A binder for this site on the DUF5615 domain-containing protein from a Poribacteria bacterium faced a problem of mixed chemistry. A tryptophan sat among arginines, next to a strand and a loop with accessible backbone groups, so one surface had to accommodate an aromatic ring, positive charges and hydrogen-bonding partners. All the structures were computer models, and every effect on binding was predicted from them rather than measured.

The target sequence was: MRVLLDENLDWRLARYFDDDCQVETVNRQRWKGKRNGELLELAAATFDVLVTMDKGFEYQQNISKYAIGVVIISTGKNRNNRLEHIQPAMLEVNQVIKDVQPGQVIRVNADVAKP

The starting design, a 94-residue minibinder, was: MDEFIDQIVQVFAEALRGVDLGEARRALRRAPRETIEAEAPLQDFGVQAIQIAKRLAKKYGRSQASFDRQVDSFIEFMEPAIAEAERERRRRNQ

Structure prediction before any mutation:
Amino acid sequence: MRVLLDENLDWRLARYFDDDCQVETVNRQRWKGKRNGELLELAAATFDVLVTMDKGFEYQQNISKYAIGVVIISTGKNRNNRLEHIQPAMLEVNQVIKDVQPGQVIRVNADVAKP
Amino acid sequence: MDEFIDQIVQVFAEALRGVDLGEARRALRRAPRETIEAEAPLQDFGVQAIQIAKRLAKKYGRSQASFDRQVDSFIEFMEPAIAEAERERRRRNQ
Repeated sequence: MRVLLDENLDWRLARYFDDDCQVETVNRQRWKGKRNGELLELAAATFDVLVTMDKGFEYQQNISKYAIGVVIISTGKNRNNRLEHIQPAMLEVNQVIKDVQPGQVIRVNADVAKP
Repeated sequence: MDEFIDQIVQVFAEALRGVDLGEARRALRRAPRETIEAEAPLQDFGVQAIQIAKRLAKKYGRSQASFDRQVDSFIEFMEPAIAEAERERRRRNQ
């Protein structure tokens, strides 16, 4: 499973992906700053799943055309991307990554994931 | 750079026991070069170092528990380097 980790996620999350995940970052691909459609087009060639906190992917027109799944990790209104808020969701993220289909967007709510 | 890579190999020494150290050093050395060329932050190299060490440990049948403990040590090793890199970047941008 080739997983692209978006730039707004804490790098320490990499350890929580299952052993069959090959994790790369948007920054190392030189795709920093790409618009969502451009990112999906580039990433679909080599990645199976994009993991992000950018809810804008839910509104991406023609998302079903891209051969890549998107997993959005969301937090509550008073939360941020700190590891302690996201880490509990990683069990569900690892399950969702296995189920997400090309062109699909799935949201994982970190607020309901408890240690 | 070679000293930095050697320190990382030592951090993962138990997970990499029985691994050819030349192979480990070559794999780990390539990731910093790619990170620098992409102008990515130092923590993005941290992602690759964990993935490389995990892949090598699995290839040689090492236990996951040993690897997890050494990831803790690696994060502790990297945090001051990341903090220093962040201070330097902010200083240059002022």

Binder helix 2 met target R28, helix 3 crossed target W11 and the strand from V23 to T25, and helix 4 lay against target W11, R12 and R15. Each round edited the best design so far, which I call the reference.

The first edit, K54M, replaced a helix 3 lysine that hydrogen-bonded to the backbone of target F17. In terms of predicted binding, it made the binder inferior to the reference, and K54 stayed. The methionine rested against target R15 and D19, while farther away binder A31 lost its backbone hydrogen bond to target R28. Methionine's side chain cannot donate a hydrogen bond, but the cost may have come from the wider shifts in this particular design.

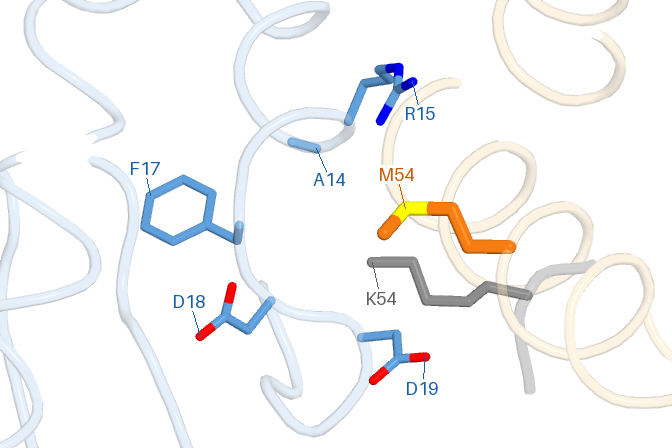
K54M is shown with the old side chain in gray, the new one in orange, and target A14, R15, F17, D18 and D19 in blue. Dashes in these pictures mark polar contacts in a single prediction; the description keeps to bonds found in a majority of the models.

Round two combined A38E, Q43Y and V47M. Binder A38, in helix 2, had touched target R28 and R30; in helix 3, Q43 had touched target W11, and V47 had nestled among W11, A14 and T25. Versus the reference, the variant was predicted to bind far worse and was dropped. It could not be placed reliably on the target. Three larger side chains may have crowded the interface, though none could be blamed individually.

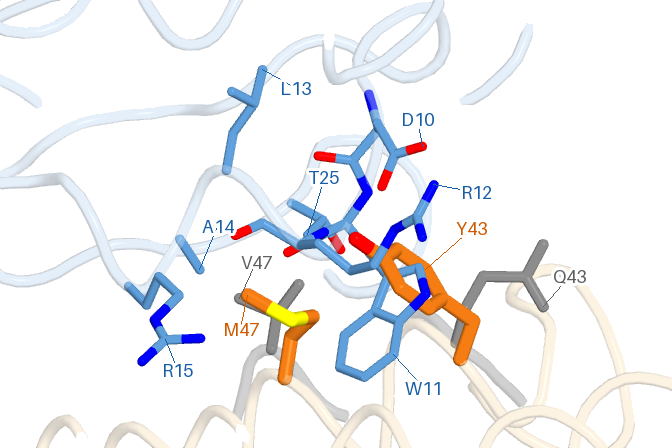
V47M and Q43Y are overlaid on the earlier design's pose, near target W11, A14 and T25.

Round three tried P32A, at a helix 2 position with no persistent target contact. With this edit included, the binder was expected to outbind the reference by a wide margin, and it became the new reference. The alanine made no lasting contact either, but binder I50 now reached target R12 and A14, and binder D68 exchanged a backbone hydrogen bond for a salt bridge with target R15. Proline lacks the amide hydrogen that a regular helix uses, so replacing it plausibly let helix 2 settle and the whole binder seat better.

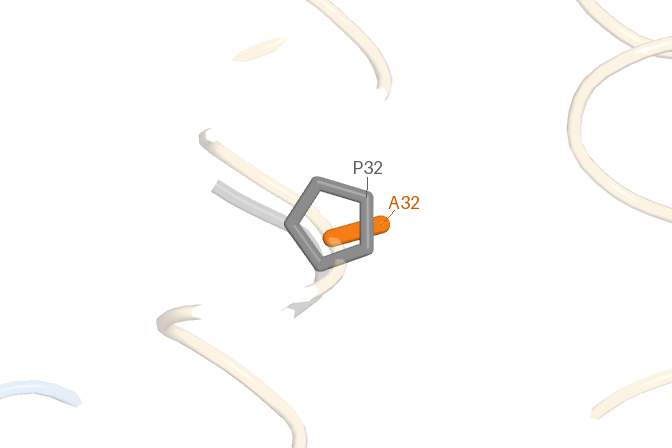
P32A is shown with no target residue close enough to be drawn.

Next came I50K, at the helix 3 isoleucine that now lay against target W11, R12, A14 and R15. The change sharply decreased the binder's computed affinity, so I50 was retained. No trustworthy bound arrangement emerged. The likely trouble was a positive charge put into a nonpolar contact flanked by two arginines.

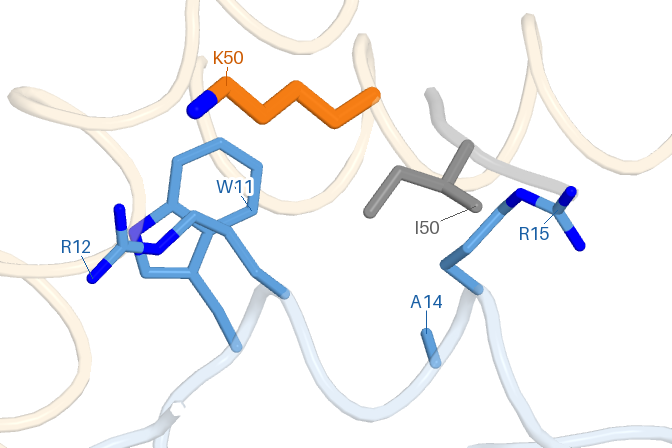
I50K is overlaid on the earlier design's pose, beside target W11, R12, A14 and R15.

Round five brought E34T, I50W and Q51G together. Besides that same isoleucine, it altered E34 in helix 2, which formed a salt bridge with target R28, and Q51 in helix 3, which touched target V23 and hydrogen-bonded to its backbone. For modelled binding, the trio left the binder far inferior to the reference and was discarded. T34 held R28 by a hydrogen bond alone, W50 kept the isoleucine's neighbours, and G51 let go of the strand. Weaker polar anchoring, a bulky ring or a helix loosened by glycine could each have contributed.

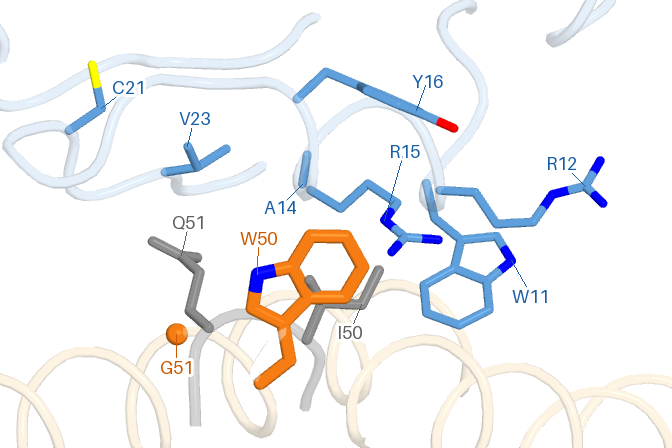
I50W and Q51G are shown with target residues including W11, R12, A14, R15 and V23.

In round six, E79D shortened a helix 4 glutamate that touched target W11 and paired with target R12. Compared with the reference, the variant was predicted to bind about equally well, and it was not adopted. The aspartate kept the salt bridge but lost the tryptophan, suggesting that this contact with the ring was worth little.

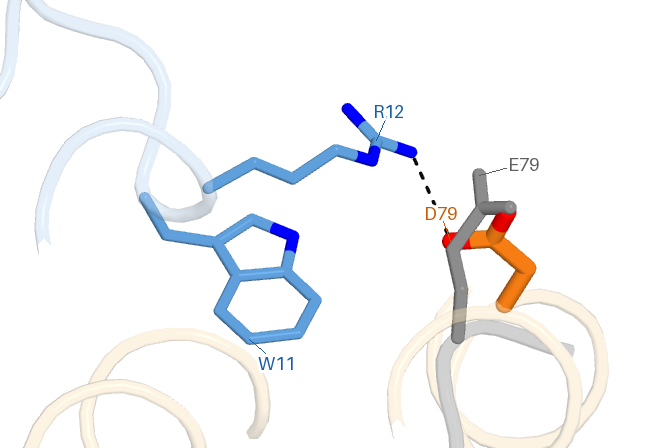
E79D is shown beside target W11 and R12.

Round seven tested A38F, where the helix 2 alanine now touched only target R28. Carrying this edit, the binder was expected to underperform the reference, so the alanine stayed. The phenylalanine reached both R28 and R30, but binder E37 lost its backbone hydrogen bond to R30 and binder A40 came away from R28. The ring may have kept the end of the helix from approaching closely.

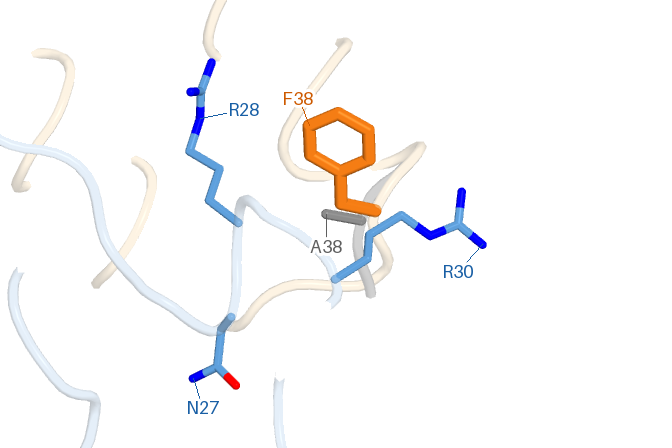
A38F is shown with target N27, R28 and R30.

Round eight, E79A, removed the acid that met target W11 and R12. The change left predicted affinity essentially unaltered, and E79 remained. The alanine had no stable contact with the target, so even the R12 salt bridge appeared dispensable, perhaps because such pairs often barely repay the cost of shedding water.

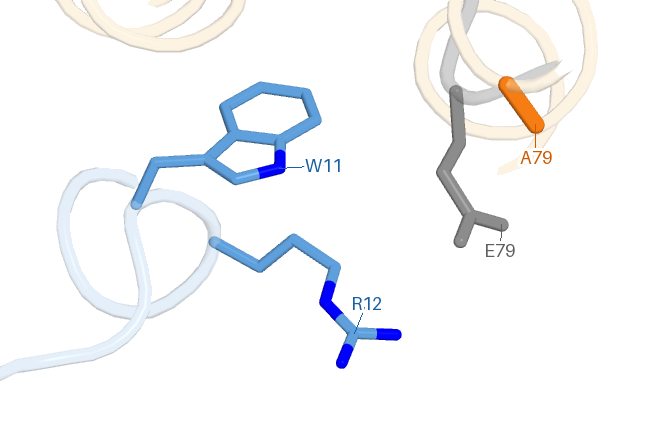
E79A is shown next to target W11 and R12.

Round nine tried K54R. In the current reference, the lysine hydrogen-bonded to the backbones of target R15 and F17 and formed a salt bridge with target D19. As far as predicted binding went, the edit put the binder on par with the reference, which was kept. The arginine bonded to the backbones of A14 and F17 and still paired with D19, so one long cation seemed to stand in for the other.

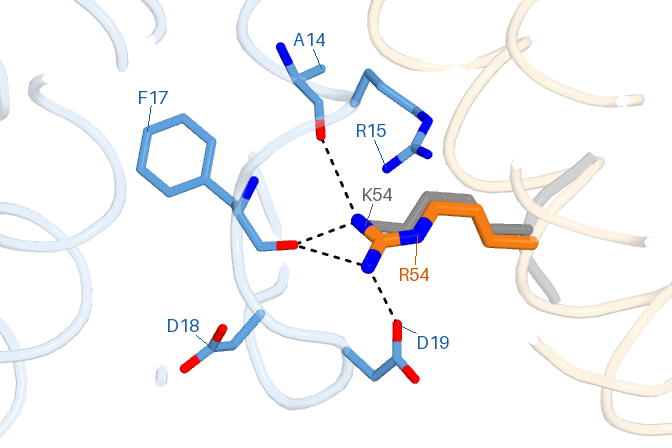
K54R is shown among target A14, R15, F17, D18 and D19.

In round ten, I82E replaced a helix 4 isoleucine that leaned on target W11. Against the reference, the variant was computed to bind worse and was set aside. The glutamate found no steady partner. Although the target offered arginines nearby, this position apparently served better as nonpolar cover for the tryptophan.

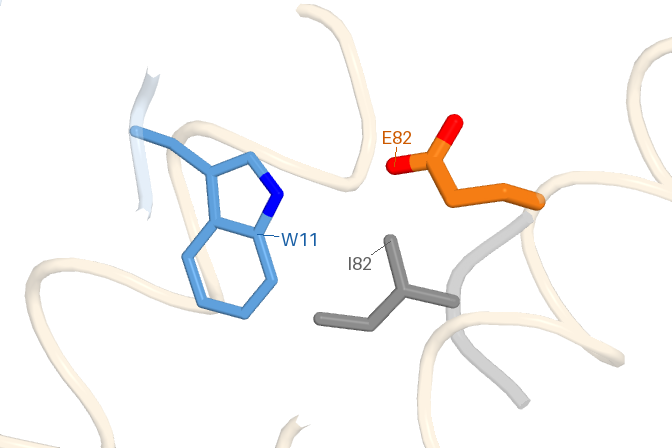
I82E is shown with target W11.

Round eleven, K54Y, again replaced the lysine that engaged target D19 and the nearby backbone. With the tyrosine in place, the binder was expected to track the reference closely, and K54 was kept. The ring lay against D19 without the hydrogen bonds or the salt bridge. A positive charge therefore seemed unnecessary here. The contacts did not explain why methionine had fared worse, although that edit was made before P32A.

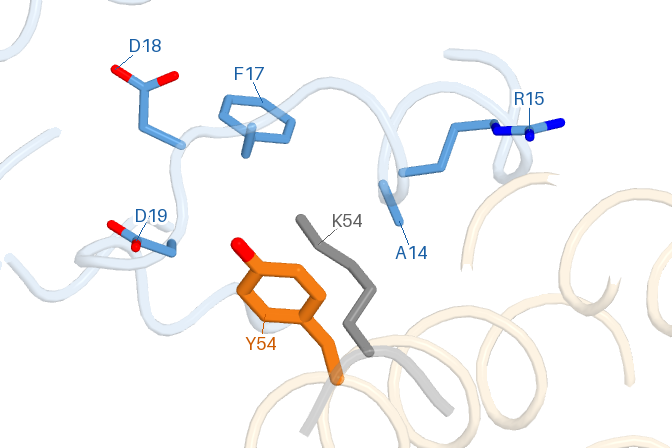
K54Y is shown alongside target A14, R15, F17, D18 and D19.

Round twelve made A38L, at the alanine beside target R28. The edit decreased the binder's modelled affinity and was not carried forward. Like phenylalanine, leucine touched both R28 and R30, and this time binder D44 lost its packing against target N27. Both results suggested that extra bulk here disturbed the neighbours more than the added contact was worth.

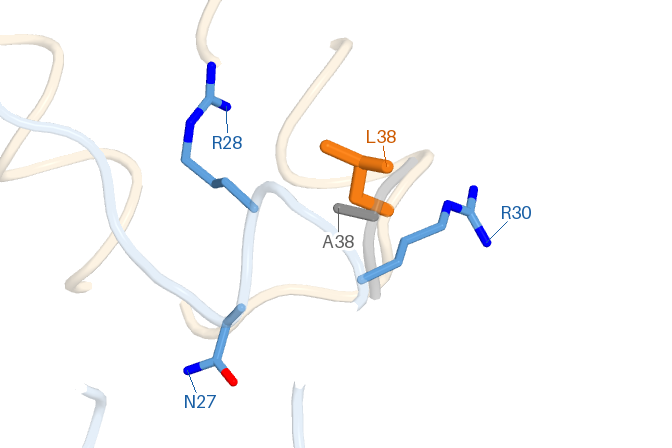
A38L is shown near target N27, R28 and R30.

Round thirteen combined V11I in binder helix 1 with Q70S and E76R in helix 4; none of the old residues had consistently touched the target. In predicted binding, the edits made the binder superior to the reference, and all three were carried forward. The new residues also stayed clear of the target. Binder K54, however, gained hydrogen bonds to the backbones of target D18 and C21 and traded its D19 salt bridge for simple packing. An indirect effect on how the helices sat was plausible, but no single edit could be credited.

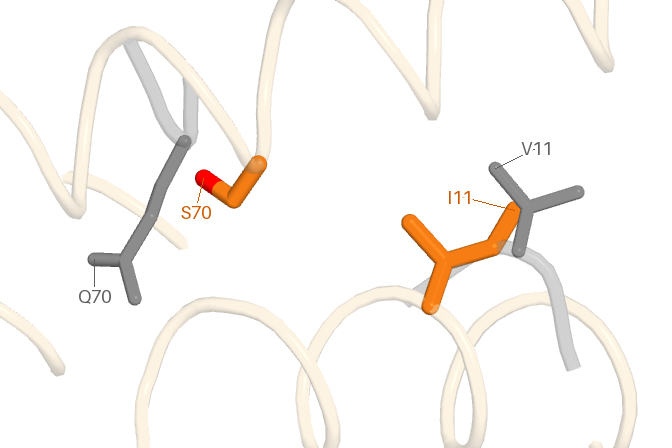
V11I and Q70S are shown with no target residue near enough to be drawn.

In round fourteen, E34N replaced the helix 2 glutamate paired with target R28. Versus the new reference, the variant was predicted to bind worse, so E34 stayed. The shorter, neutral asparagine only grazed the arginine, and no other contacts changed. This salt bridge, unlike the one to target R12, seemed to matter.

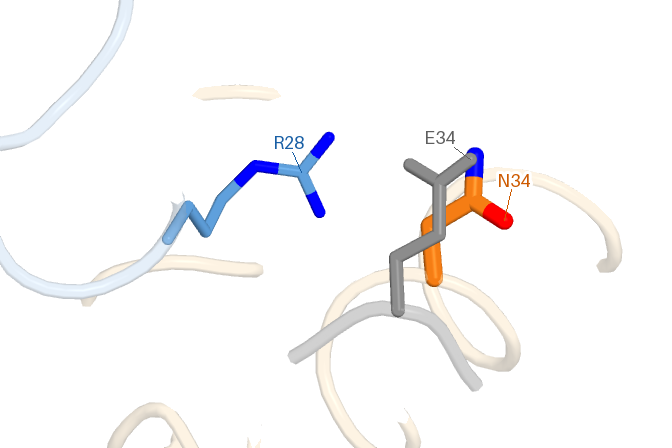
E34N is shown beside target R28.

Round fifteen tried I75V, trimming a helix 4 isoleucine that sat against target W11 and R12. With valine there, the binder was expected to keep pace with the reference, which stayed as it was. The valine preserved both contacts, so the missing carbon probably contributed little.

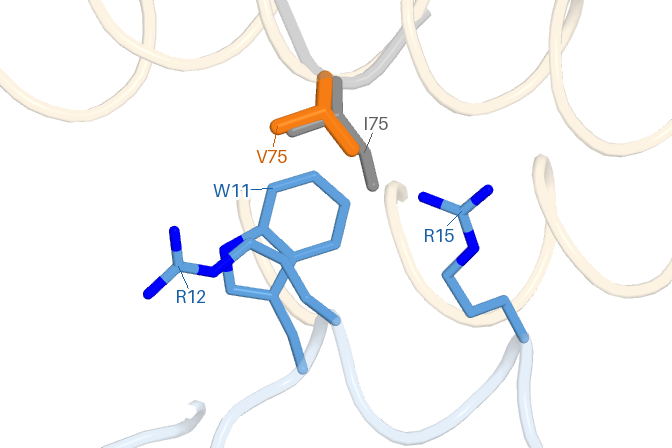
I75V is shown with target W11, R12 and R15.

Round sixteen combined E39Y, V71D and I82W. Binder E39, in a loop, had made no regular target contact, while in helix 4, V71 had lain against target R15 and I82 against target W11. Together the changes greatly decreased predicted affinity and were rejected. The variant had no dependable placement from which to read contacts. Aspartate is a poor helix former and may have been costly at a packing position, even beside an arginine, but either new aromatic ring could also have been responsible.

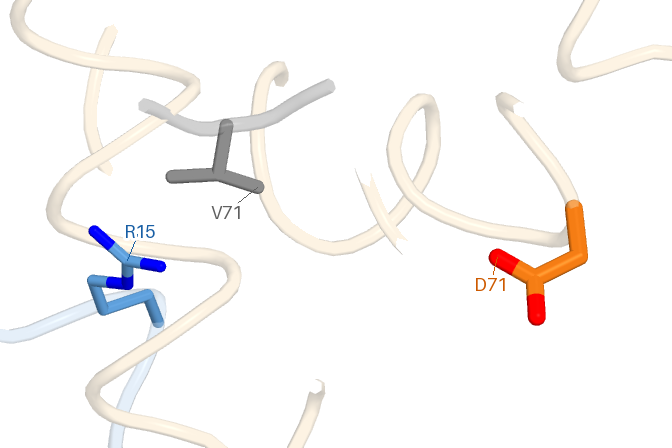
V71D is overlaid on the earlier design's pose, next to target R15.

The best design was thus the one from round thirteen, carrying V11I, P32A, Q70S and E76R. Its interface was modelled with confidence, and it was predicted to bind far better than the start.

Its sequence was: MDEFIDQIVQIFAEALRGVDLGEARRALRRAARETIEAEAPLQDFGVQAIQIAKRLAKKYGRSQASFDRSVDSFIRFMEPAIAEAERERRRRNQ

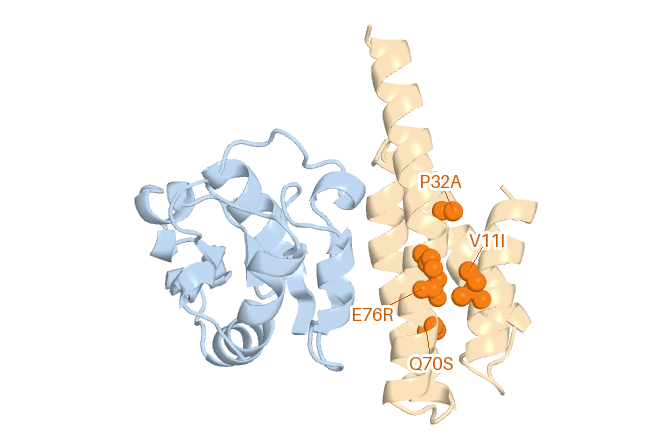
The whole final complex is shown with the target in pale blue, the binder in pale orange, and the side chains that differ from the start as orange spheres.

Overall, the predictions favored a largely nonpolar cradle for target W11, built from binder V47, I50, F74, I75, M78 and I82 together with Q43, and surrounded by polar anchors. Among those anchors, the acid at E34 facing target R28 had the most direct support. The models also placed binder D44 against target T25 and N27, Q48 and Q51 on the backbone of target V23, and D68, V71 and D72 around target R15, though none of these was edited alone. Binder position 38 did best as a small alanine, whereas position 54 accepted lysine, arginine or tyrosine, 75 accepted valine, and 79 did not need its charge.

The predicted gains all came from positions outside the contact surface, most clearly from replacing the proline in helix 2. The predictions therefore favored refining the supporting helices while avoiding charges like those tried at 50 and 82, bulk at 38, and loss of the acid at 34.